# Binding around a phenylalanine: an antibody Fv against a DUF2555 protein

A phenylalanine sits in a helical stretch of our target, a DUF2555 domain-containing protein from an unclassified Cyanobium. Its ring offers a broad nonpolar surface, with prolines and acidic residues close by in the sequence. The binder is an antibody Fv, made of heavy and light variable domains.

Target sequence: MSASITPQHLEAFDEAGVAELARRLEEDDYPSPFDGLADWHLMRALAIHRPDLARPYVHLVDQEPFDED

Starting Fv: VH: QVQLLESGAELARPGASVKLSCKASGYIFTDYNIQWVRQRPGQGLEWIGAILISFGETRYSQKFKGKATLTADTSSSTASMQLSSLASEDSAVYYCARSKDYMDYWGQGTSVTVSS VL: DIQMTQSPSSLSASLGGKVTITCKANQDIRKKLAWYQHKPGKGPRLLIYYADELHSGISSRFSGSGSGRDYSFSISNLEPEDAATYYCLQSKKIPLTFGGGTKLEIK

Computed backbone of the complex, before any changes:
């Protein structure tokens, strides 16, 4: 289900939640590239607004999402 | 019952543009993406691109960058593809499909014929 | 781009028989592969997703298998309505790419 990234959504994360998000992103654990885009945006928002949780994982969102070239 | 209703057949001159539409019903339009595929006469299926409706983002096969432009109107639950600078090789049947994980429901196709 | 080599390009089979179609990717696609049936004048129909999962409402006469780069699709107990062109599609990387298709005729 698509969801807006809100301050309430970001505040709901804990260390385990961010670690699982990072695992999915790192392992490309999605049926297609499109399914990972929402998680990419969420991790990027966490890197900005919850650096306490996202700092170990900022390398996963250092660059914008890729097109296939 | 999920339905994607595609617009009617198009006949165009070389150099013209056409806009194909794909009206969705039976599901929450913004929960899914819309992908576009074509089939030229005597050829197989070719992926064109996708519009990620909830994010307002598009992705294209490199072959179709500059040729196809994908848009969506959430108020009418309609996805559209504009094909520009039409040439004879653009004559094909064009399909839209909804997808979340996979393209699970497809329209019936729109025939585009480009003739001189 | 990921290339999908589908074989055979065409085949003919008898009612009640079984056929098998293959797709080979030029790299590991981690089962991110679907099979579609396409009949003239209609949109494609999803049969199998994630290499081996049957889509809702699809007969169990259709099956898929495979992993890595090598995938197979089978139809058992062939019926006249199985005459169609079949395609595999990989969804590991953009652009999504189809196999070349297999035209099945029922004789």
């Amino acid at each position: 289900m698509s969801a807006s990234i809100t301050p309430q959504h970001l505040e709901a994360f804990d260390e385990a939640g961010v670690a699982e998000l990072a695992r999915r992103l790192e392992e490309d654990d999605y049926p297609s590239p499109f399914d990972g885009l929402a998680d990419w945006h969420l991790m990027r928002a966490l890197a900005i607004h919850r650096p306490d949780l996202a700092r170990p994982y900022v390398h996963l969102v250092d660059q914008e999402p890729f097109d296939e070239d | 019952q999920v339905q994607l209703l595609e617009s009617g057949a198009e006949l165009a001159r070389p150099g013209a543009s056409v806009k194909l539409s794909c009206k969705a019903s039976g599901y929450i339009f913004t929960d899914y993406n819309i992908q576009w595929v074509r089939q030229r006469p005597g050829q197989g299926l070719e992926w064109i691109g996708a519009i990620l409706i909830s994010f307002g983002e598009t992705r294209y096969s490199q072959k179709f960058k500059g040729k196809a432009t994908l848009t969506a109107d959430t108020s009418s639950s309609t996805a559209s593809m504009q094909l520009s600078s039409l040439a004879s090789e653009d004559s094909a049947v064009y399909y839209c499909a909804r997808s979340k994980d996979y393209m699970d429901y497809w329209g019936q196709g729109t025939s585009v014929t480009v003739s001189s | 781009d990921i290339q999908m080599t589908q074989s055979p390009s065409s085949l003919s089979a008898s009612l009640g028989g079984k056929v098998t179609i293959t797709c080979k990717a030029n790299q590991d696609i981690r089962k991110k592969l679907a099979w579609y049936q396409h009949k003239p004048g209609k949109g494609p129909r999803l049969l199998i997703y994630y290499a081996d999962e049957l889509h809702s409402g699809i007969s169990s006469r259709f099956s898929g298998s495979g992993s890595g780069r090598d995938y197979s699709f089978s139809i058992s107990n062939l019926e006249p309505e199985d005459a169609a062109t079949y395609y595999c599609l990989q969804s590991k990387k953009i652009p999504l790419t189809f196999g070349g298709g297999t035209k099945l005729e029922i004789k």

All structures and changes in binding described here are predictions, not measurements. Numbering runs sequentially along each chain, without a standard antibody scheme. Binder residues are labelled heavy or light, and unlabelled residues belong to the target.

The phenylalanine is Phe34. At the start, heavy Trp47, Ala50, Leu52 and Arg59 surround it, together with light Ile94 and Leu96. Heavy CDR2 also reaches Leu37, Ala38 and His41, while the light chain meets the stretch from Glu27 to Pro33. Each design is built on the baseline, meaning the best design so far, and compared with it.

## Heavy CDR2, the target's N terminus and its helix

Heavy Ser54Asp is predicted to boost binding. The original serine only grazes Ser2. The aspartate hydrogen-bonds to Ser2, Ser4 and the backbone of Ala3, and neighbouring heavy Phe55 now rests against Ser2. A carboxylate accepts hydrogen bonds well, so it probably suits this loop of hydroxyls and backbone amides. The design becomes the baseline.

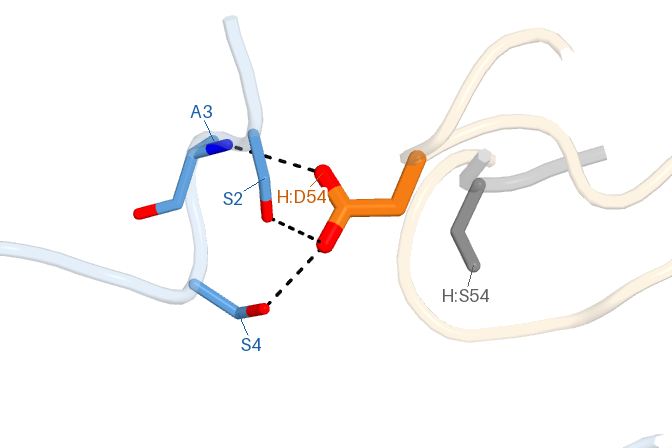
Heavy Ser54Asp beside target Ser2, Ala3 and Ser4, with the old side chain in gray, the new one in orange and target residues in blue. These views use one predicted model apiece and draw its polar contacts as dashes; the discussion ignores those that don't recur across predictions.

With heavy Leu52Gln, the Fv is far less likely to bind, by the model. The leucine lies against Phe34 and Leu37. The glutamine variant yields no reliable bound structure, so its contacts cannot be read. A plausible inference is that a polar amide is a poor partner for these two nonpolar side chains. Heavy Leu52 stays.

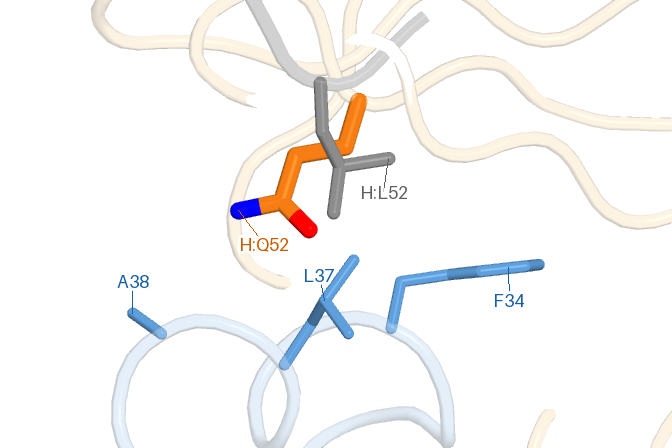
Heavy Leu52Gln with target Phe34, Leu37 and Ala38.

## The heavy chain from Pro31 to Leu37

Heavy Asp101Ser is predicted to be advantageous. The aspartate packs against Pro31 but places its negative charge near Asp35. Serine keeps the proline contact and hydrogen-bonds to Asp35, while light Lys32 gains contact with Pro31. Exchanging a likely repulsion for a hydrogen bond is a reasonable explanation, and the replacement is carried forward.

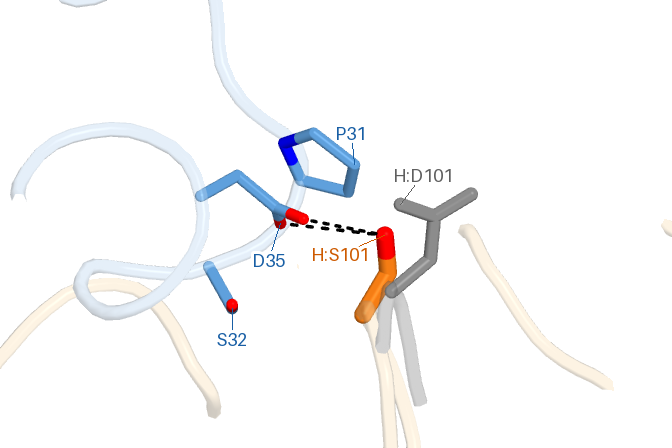
Heavy Asp101Ser with target Pro31, Ser32 and Asp35.

Heavy Arg59His leaves predicted binding about the same. In the current baseline, the arginine touches Phe34 and Glu68, forms a salt bridge with Glu64 and hydrogen-bonds to the Phe66 backbone. The shorter histidine gives up this reach to the target's tail and sits against Phe34 and Leu37. Heavy Tyr60 and Lys65 also lose contact with Glu68. New packing may offset the losses, but with no net gain the baseline keeps arginine.

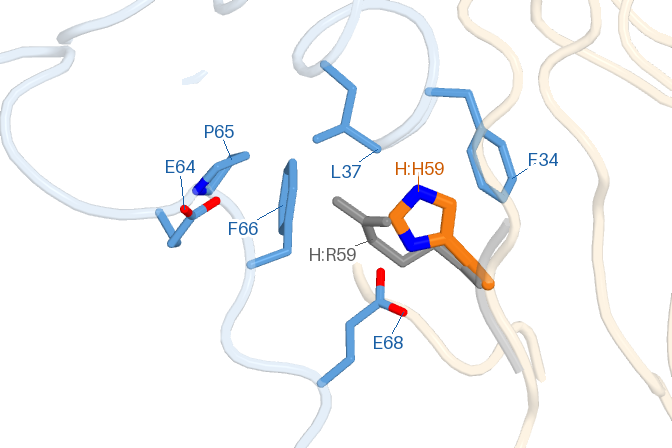
Heavy Arg59His with target Phe34, Leu37, Glu64, Phe66 and Glu68.

Heavy Ser99Glu makes the Fv more likely to bind, by the model. The serine has no lasting contact with the target, whereas glutamate is long enough to hydrogen-bond to Ser32 and pack against Phe34. It also brings a negative charge near Asp35, much like the one just removed at heavy position 101. The new contacts apparently outweigh that cost, so a nearby like charge need not rule out a side chain. This design is the new baseline.

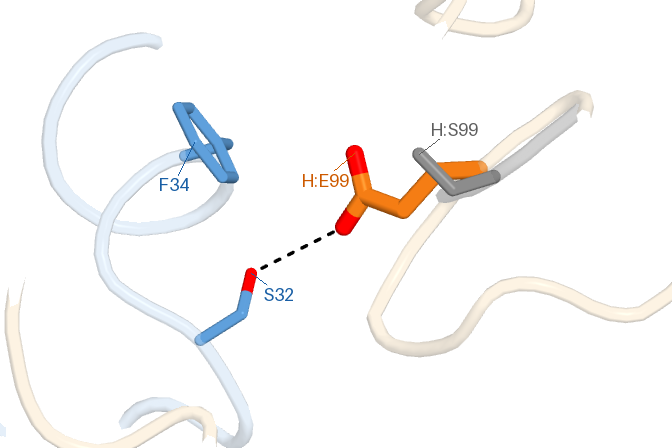
Heavy Ser99Glu with target Ser32 and Phe34.

## The surroundings of Phe34

Heavy Asn33Gln + heavy Phe55Leu + light Pro95Leu is predicted to diminish binding. Heavy Gln33 packs against Phe34, which the asparagine only brushed. Heavy Leu55, however, keeps Ser2 and His41 while losing the phenylalanine's contact with Ala38. Light Leu95 loses the proline's faint touch on Glu68, and light Ser91 comes away from Ser32. Thinner packing on the helix or a changed light CDR3 shape could be responsible, but we cannot separate the effects. None of these replacements is kept.

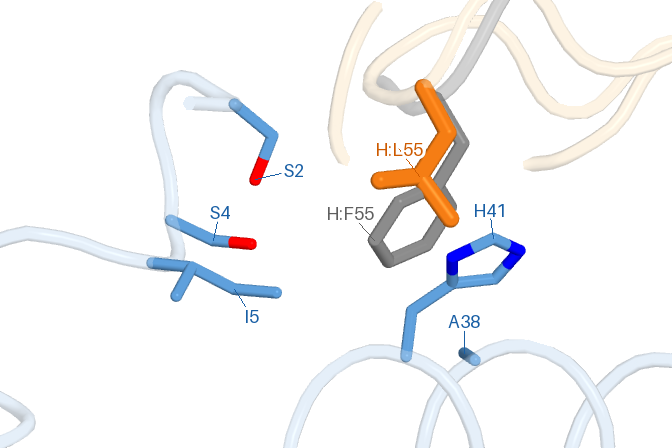
Heavy Phe55Leu with target Ser2, Ser4, Ile5, Ala38 and His41.

Light Ile94Met is predicted to be tolerated, with binding essentially unchanged. Both side chains cover Pro33 and Phe34, although methionine drops the contact with Glu68, and heavy Arg59 slips off Phe34. Either a branched or a flexible nonpolar side chain seems adequate here. The baseline retains isoleucine.

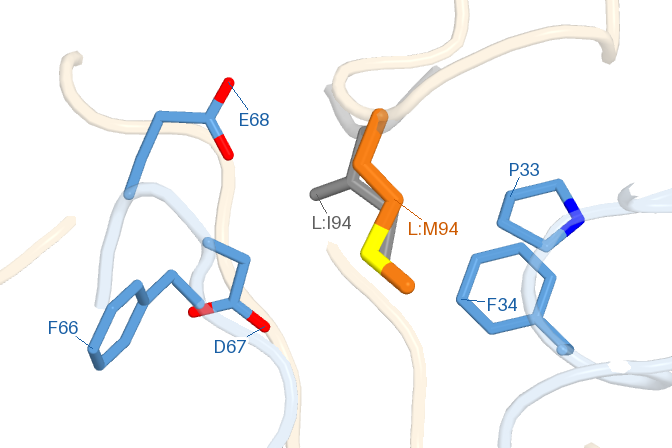
Light Ile94Met with target Pro33, Phe34 and Glu68.

Heavy Asp54Ser + heavy Glu99Ser + light Lys93Arg is predicted to be severely damaging. Heavy Ser54 loses the hydrogen bonds to the N-terminal loop and merely skims Ala3. Heavy Ser99 no longer holds Ser32 or Phe34. At light position 93, lysine and arginine alike scarcely reach Pro33. Both heavy replacements undo earlier predicted gains, so they are the likely cause, although a contribution from the arginine cannot be excluded. The baseline stands.

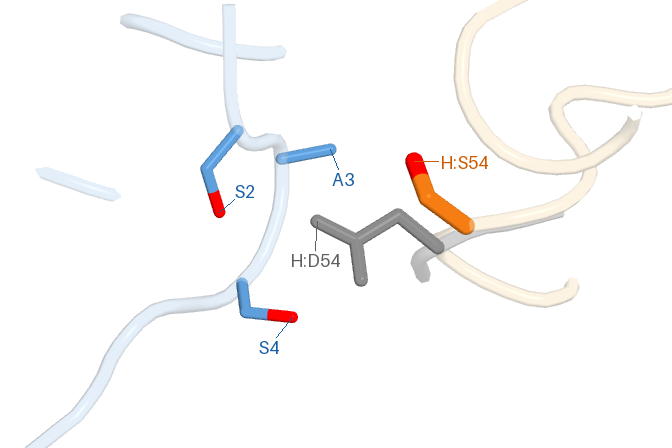
Heavy Asp54Ser with target Ser2, Ala3 and Ser4.

Heavy Gln35Tyr is predicted to diminish binding sharply. Glutamine and tyrosine both pack against Phe34, so the telling differences lie elsewhere. Heavy Asp54 loses hydrogen bonds to Ser2 and the backbone of Ala3 and Ser4, while heavy Phe55 picks up Leu37 and light Ile94 picks up Phe66. The bulkier ring may shift how the target sits, at the expense of a distant polar contact. Glutamine is retained.

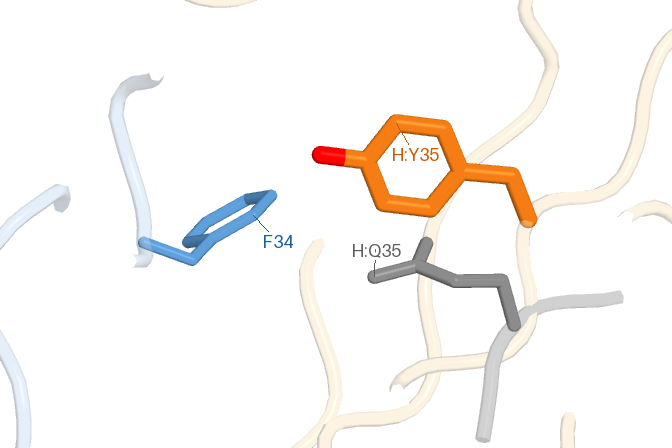
Heavy Gln35Tyr with target Phe34.

## The light chain along Asp28 to Pro33

For light Lys32Arg, the model predicts little change in binding. Both residues hydrogen-bond to the backbone of Asp28 and Tyr30. Arginine loses the lysine's salt bridge with Asp28 but packs against Pro31, and light Lys92 takes up a salt bridge with Asp28. The shared backbone bonds may be what matters most, with a neighbour able to supply the charge pairing. Lysine remains in the baseline.

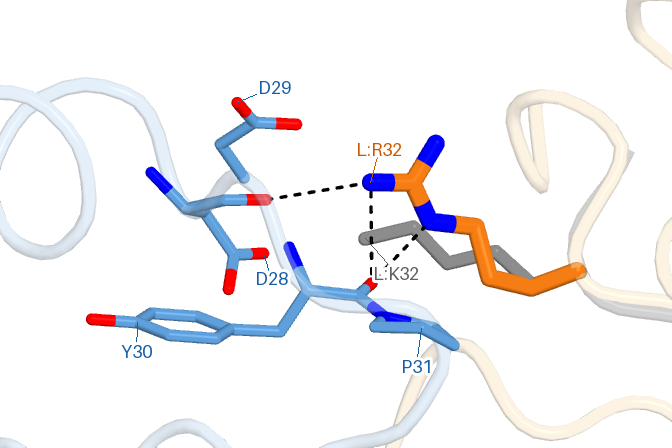
Light Lys32Arg with target Asp28, Tyr30 and Pro31.

Heavy Arg59His + light Ser91Gln + light Ile94Met is predicted to boost binding. Heavy His59 lies against Leu37 and Glu68, giving up the arginine's contacts with Phe34, Glu64 and Phe66. Light Gln91 preserves the hydrogen bond to the Pro31 backbone but not the packing on Ser32. Light Met94 covers Pro33 and Phe34 and releases Glu68.

These contacts offer no clear reason for the gain. The histidine and methionine were each about neutral alone, but the glutamine has not been tested singly, so it could act by itself or only in combination. All three replacements enter the baseline.

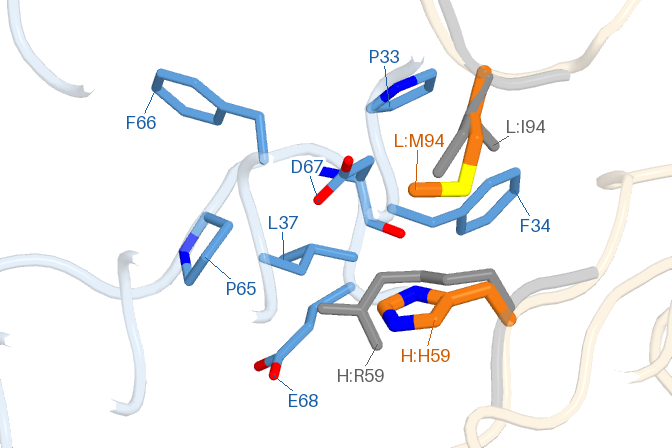
Light Ile94Met and heavy Arg59His with target Pro33, Phe34, Leu37 and Glu68.

## Heavy CDR2 along Leu37 and His41

Heavy Glu57Tyr leaves the Fv much less likely to bind, by the model. Glutamate hydrogen-bonds to His41, whereas tyrosine only packs against it. Heavy Leu52 also loses Phe34, and light Arg30 loses its bond to the Glu27 backbone. The ring seems both to sacrifice a specific polar interaction and to unsettle the wider interface. The baseline is unchanged.

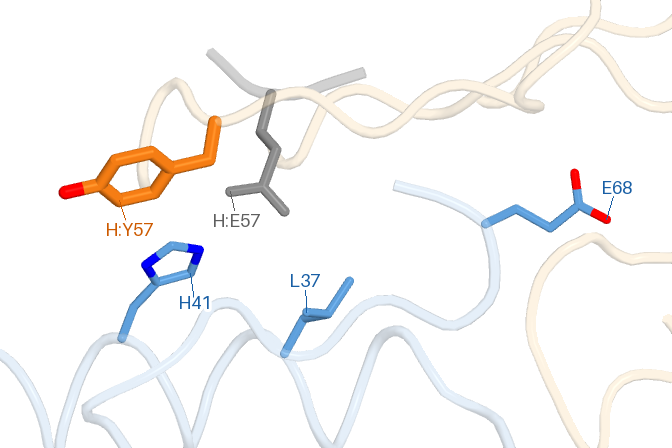
Heavy Glu57Tyr with target Leu37, His41 and Glu68.

Heavy Leu52Arg is predicted to be highly damaging. Where leucine fits against Phe34 and Leu37, arginine makes only glancing contact with them and with Ala38. Heavy Asp54 loses bonds to Ser4 and the Ala3 backbone, and heavy Phe55 leaves Ala38. Together with the glutamine result, this suggests that the patch needs a compact nonpolar partner. Leucine stays.

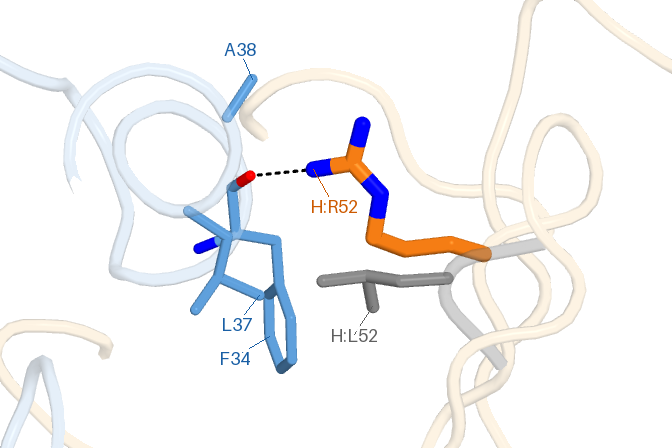
Heavy Leu52Arg with target Phe34, Leu37 and Ala38.

A large drop in binding is predicted for heavy Glu57Trp. Tryptophan packs against Leu37 and His41 but forfeits the glutamate's hydrogen bond. Heavy Leu52 again loses Phe34, heavy Asp54 loses its bond to Ser2, and heavy Phe55 loses His41. Both aromatic replacements thus suggest that added bulk disturbs the neighbours and cannot stand in for the bond to His41. Glutamate is kept.

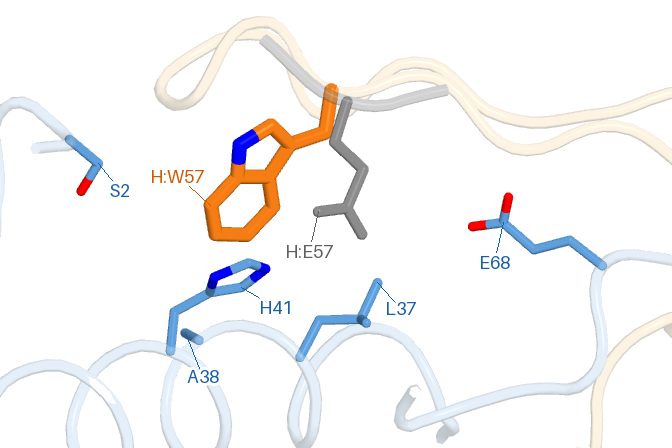
Heavy Glu57Trp with target Leu37, Ala38 and His41.

## Both chains from Glu27 to Phe34

Heavy Asn33Asp + light Arg30Leu + light Lys32Ile is predicted to diminish binding. Heavy position 33 hardly touches Phe34 with either side chain. Light Leu30 loses the arginine's bond to the Glu27 backbone. Light Ile32 packs against Pro31 but gives up the backbone bonds to Asp28 and Tyr30 and the Asp28 salt bridge. Light Lys92 again pairs with Asp28, while light Gln91 loses its bond to Pro31.

Nonpolar side chains cannot donate hydrogen bonds to backbone carbonyls, which may explain why this design differs from light Lys32Arg. No single replacement is isolated, however, and none is adopted.

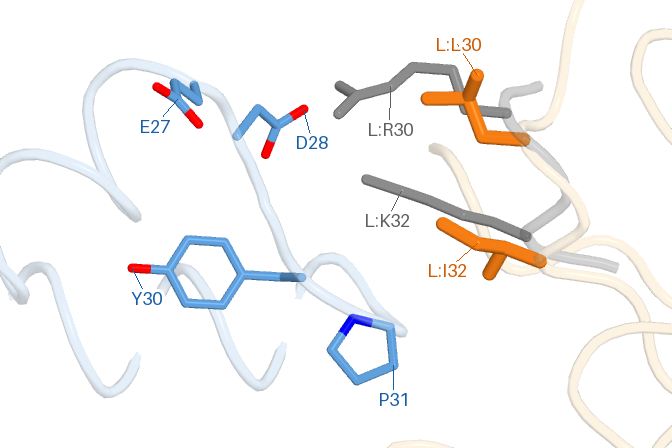
Light Lys32Ile and light Arg30Leu with target Glu27, Asp28, Tyr30 and Pro31.

Heavy Gln35Glu + light Lys92Gly + light Leu96Gln makes the Fv far less likely to bind, by the model. Heavy Glu35 still packs against Phe34 but puts a charge beside the ring. Light position 92 has only marginal contacts before and after. Light Gln96 barely reaches Pro33 and Phe34, both of which the leucine covered. Heavy Glu99 also loses Phe34, and light Gln91 loses its Pro31 bond. More polar surroundings for Phe34 are a plausible cause, though the blame cannot be assigned to one position. The baseline holds.

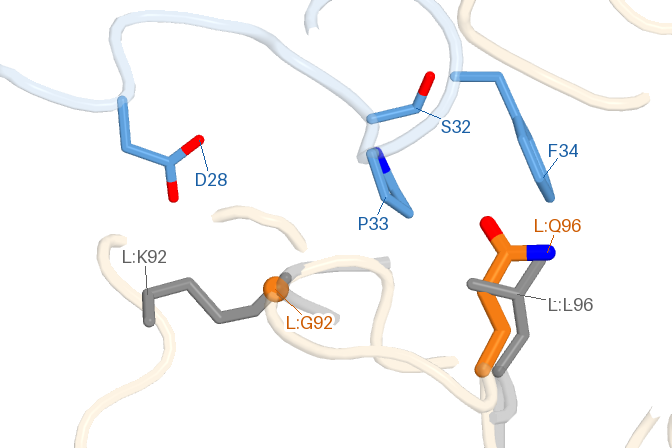
Light Leu96Gln and light Lys92Gly with target Asp28, Ser32, Pro33 and Phe34.

## The assembled interface

The best design overall carries heavy Ser54Asp + heavy Arg59His + heavy Ser99Glu + heavy Asp101Ser + light Ser91Gln + light Ile94Met. It is predicted to bind far better than the starting Fv, and its interface is modelled with confidence.

Final Fv: VH: QVQLLESGAELARPGASVKLSCKASGYIFTDYNIQWVRQRPGQGLEWIGAILIDFGETHYSQKFKGKATLTADTSSSTASMQLSSLASEDSAVYYCAREKSYMDYWGQGTSVTVSS VL: DIQMTQSPSSLSASLGGKVTITCKANQDIRKKLAWYQHKPGKGPRLLIYYADELHSGISSRFSGSGSGRDYSFSISNLEPEDAATYYCLQQKKMPLTFGGGTKLEIK

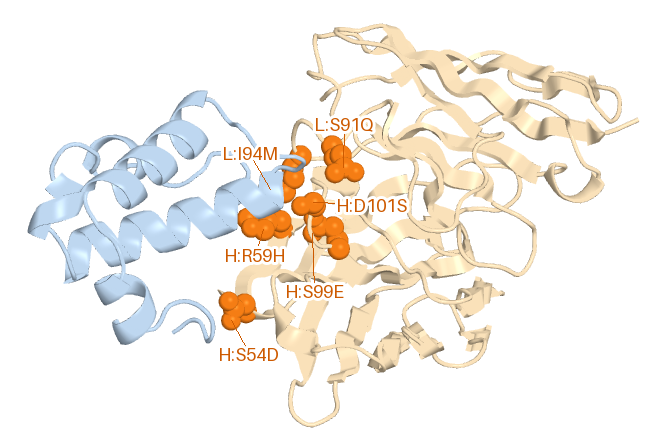
The whole final complex, with the target in pale blue, the binder in pale orange and side chains that differ from the start as orange spheres.

## What this target wants

The predictions favor a snug, largely nonpolar enclosure for Pro33, Phe34 and Leu37. Heavy Trp47, Ala50 and Leu52 supply it with light Leu96 and either isoleucine or methionine at light position 94. Neutral heavy Gln35 borders the ring, and heavy Phe55 extends the packing to Ala38 and His41.

Around this core, they favor well-placed hydrogen bonds: heavy Asp54 to the N-terminal loop, heavy Glu57 to His41, heavy Glu99 to Ser32 and heavy Ser101 to Asp35. The backbone from Glu27 to Tyr30 appears to suit long, basic donors, with arginine at light position 30 and lysine or arginine at 32. Heavy His59 and light Gln91 are supported as a gain only in combination with light Met94.

The predictions argue against long polar or charged side chains at heavy position 52, large rings at heavy positions 35 and 57, and aspartate at heavy position 101. Less directly, they discourage making light Leu96 polar or making light Arg30 and Lys32 nonpolar. Here, extra packing is favored only when the hydrogen bonds around it survive.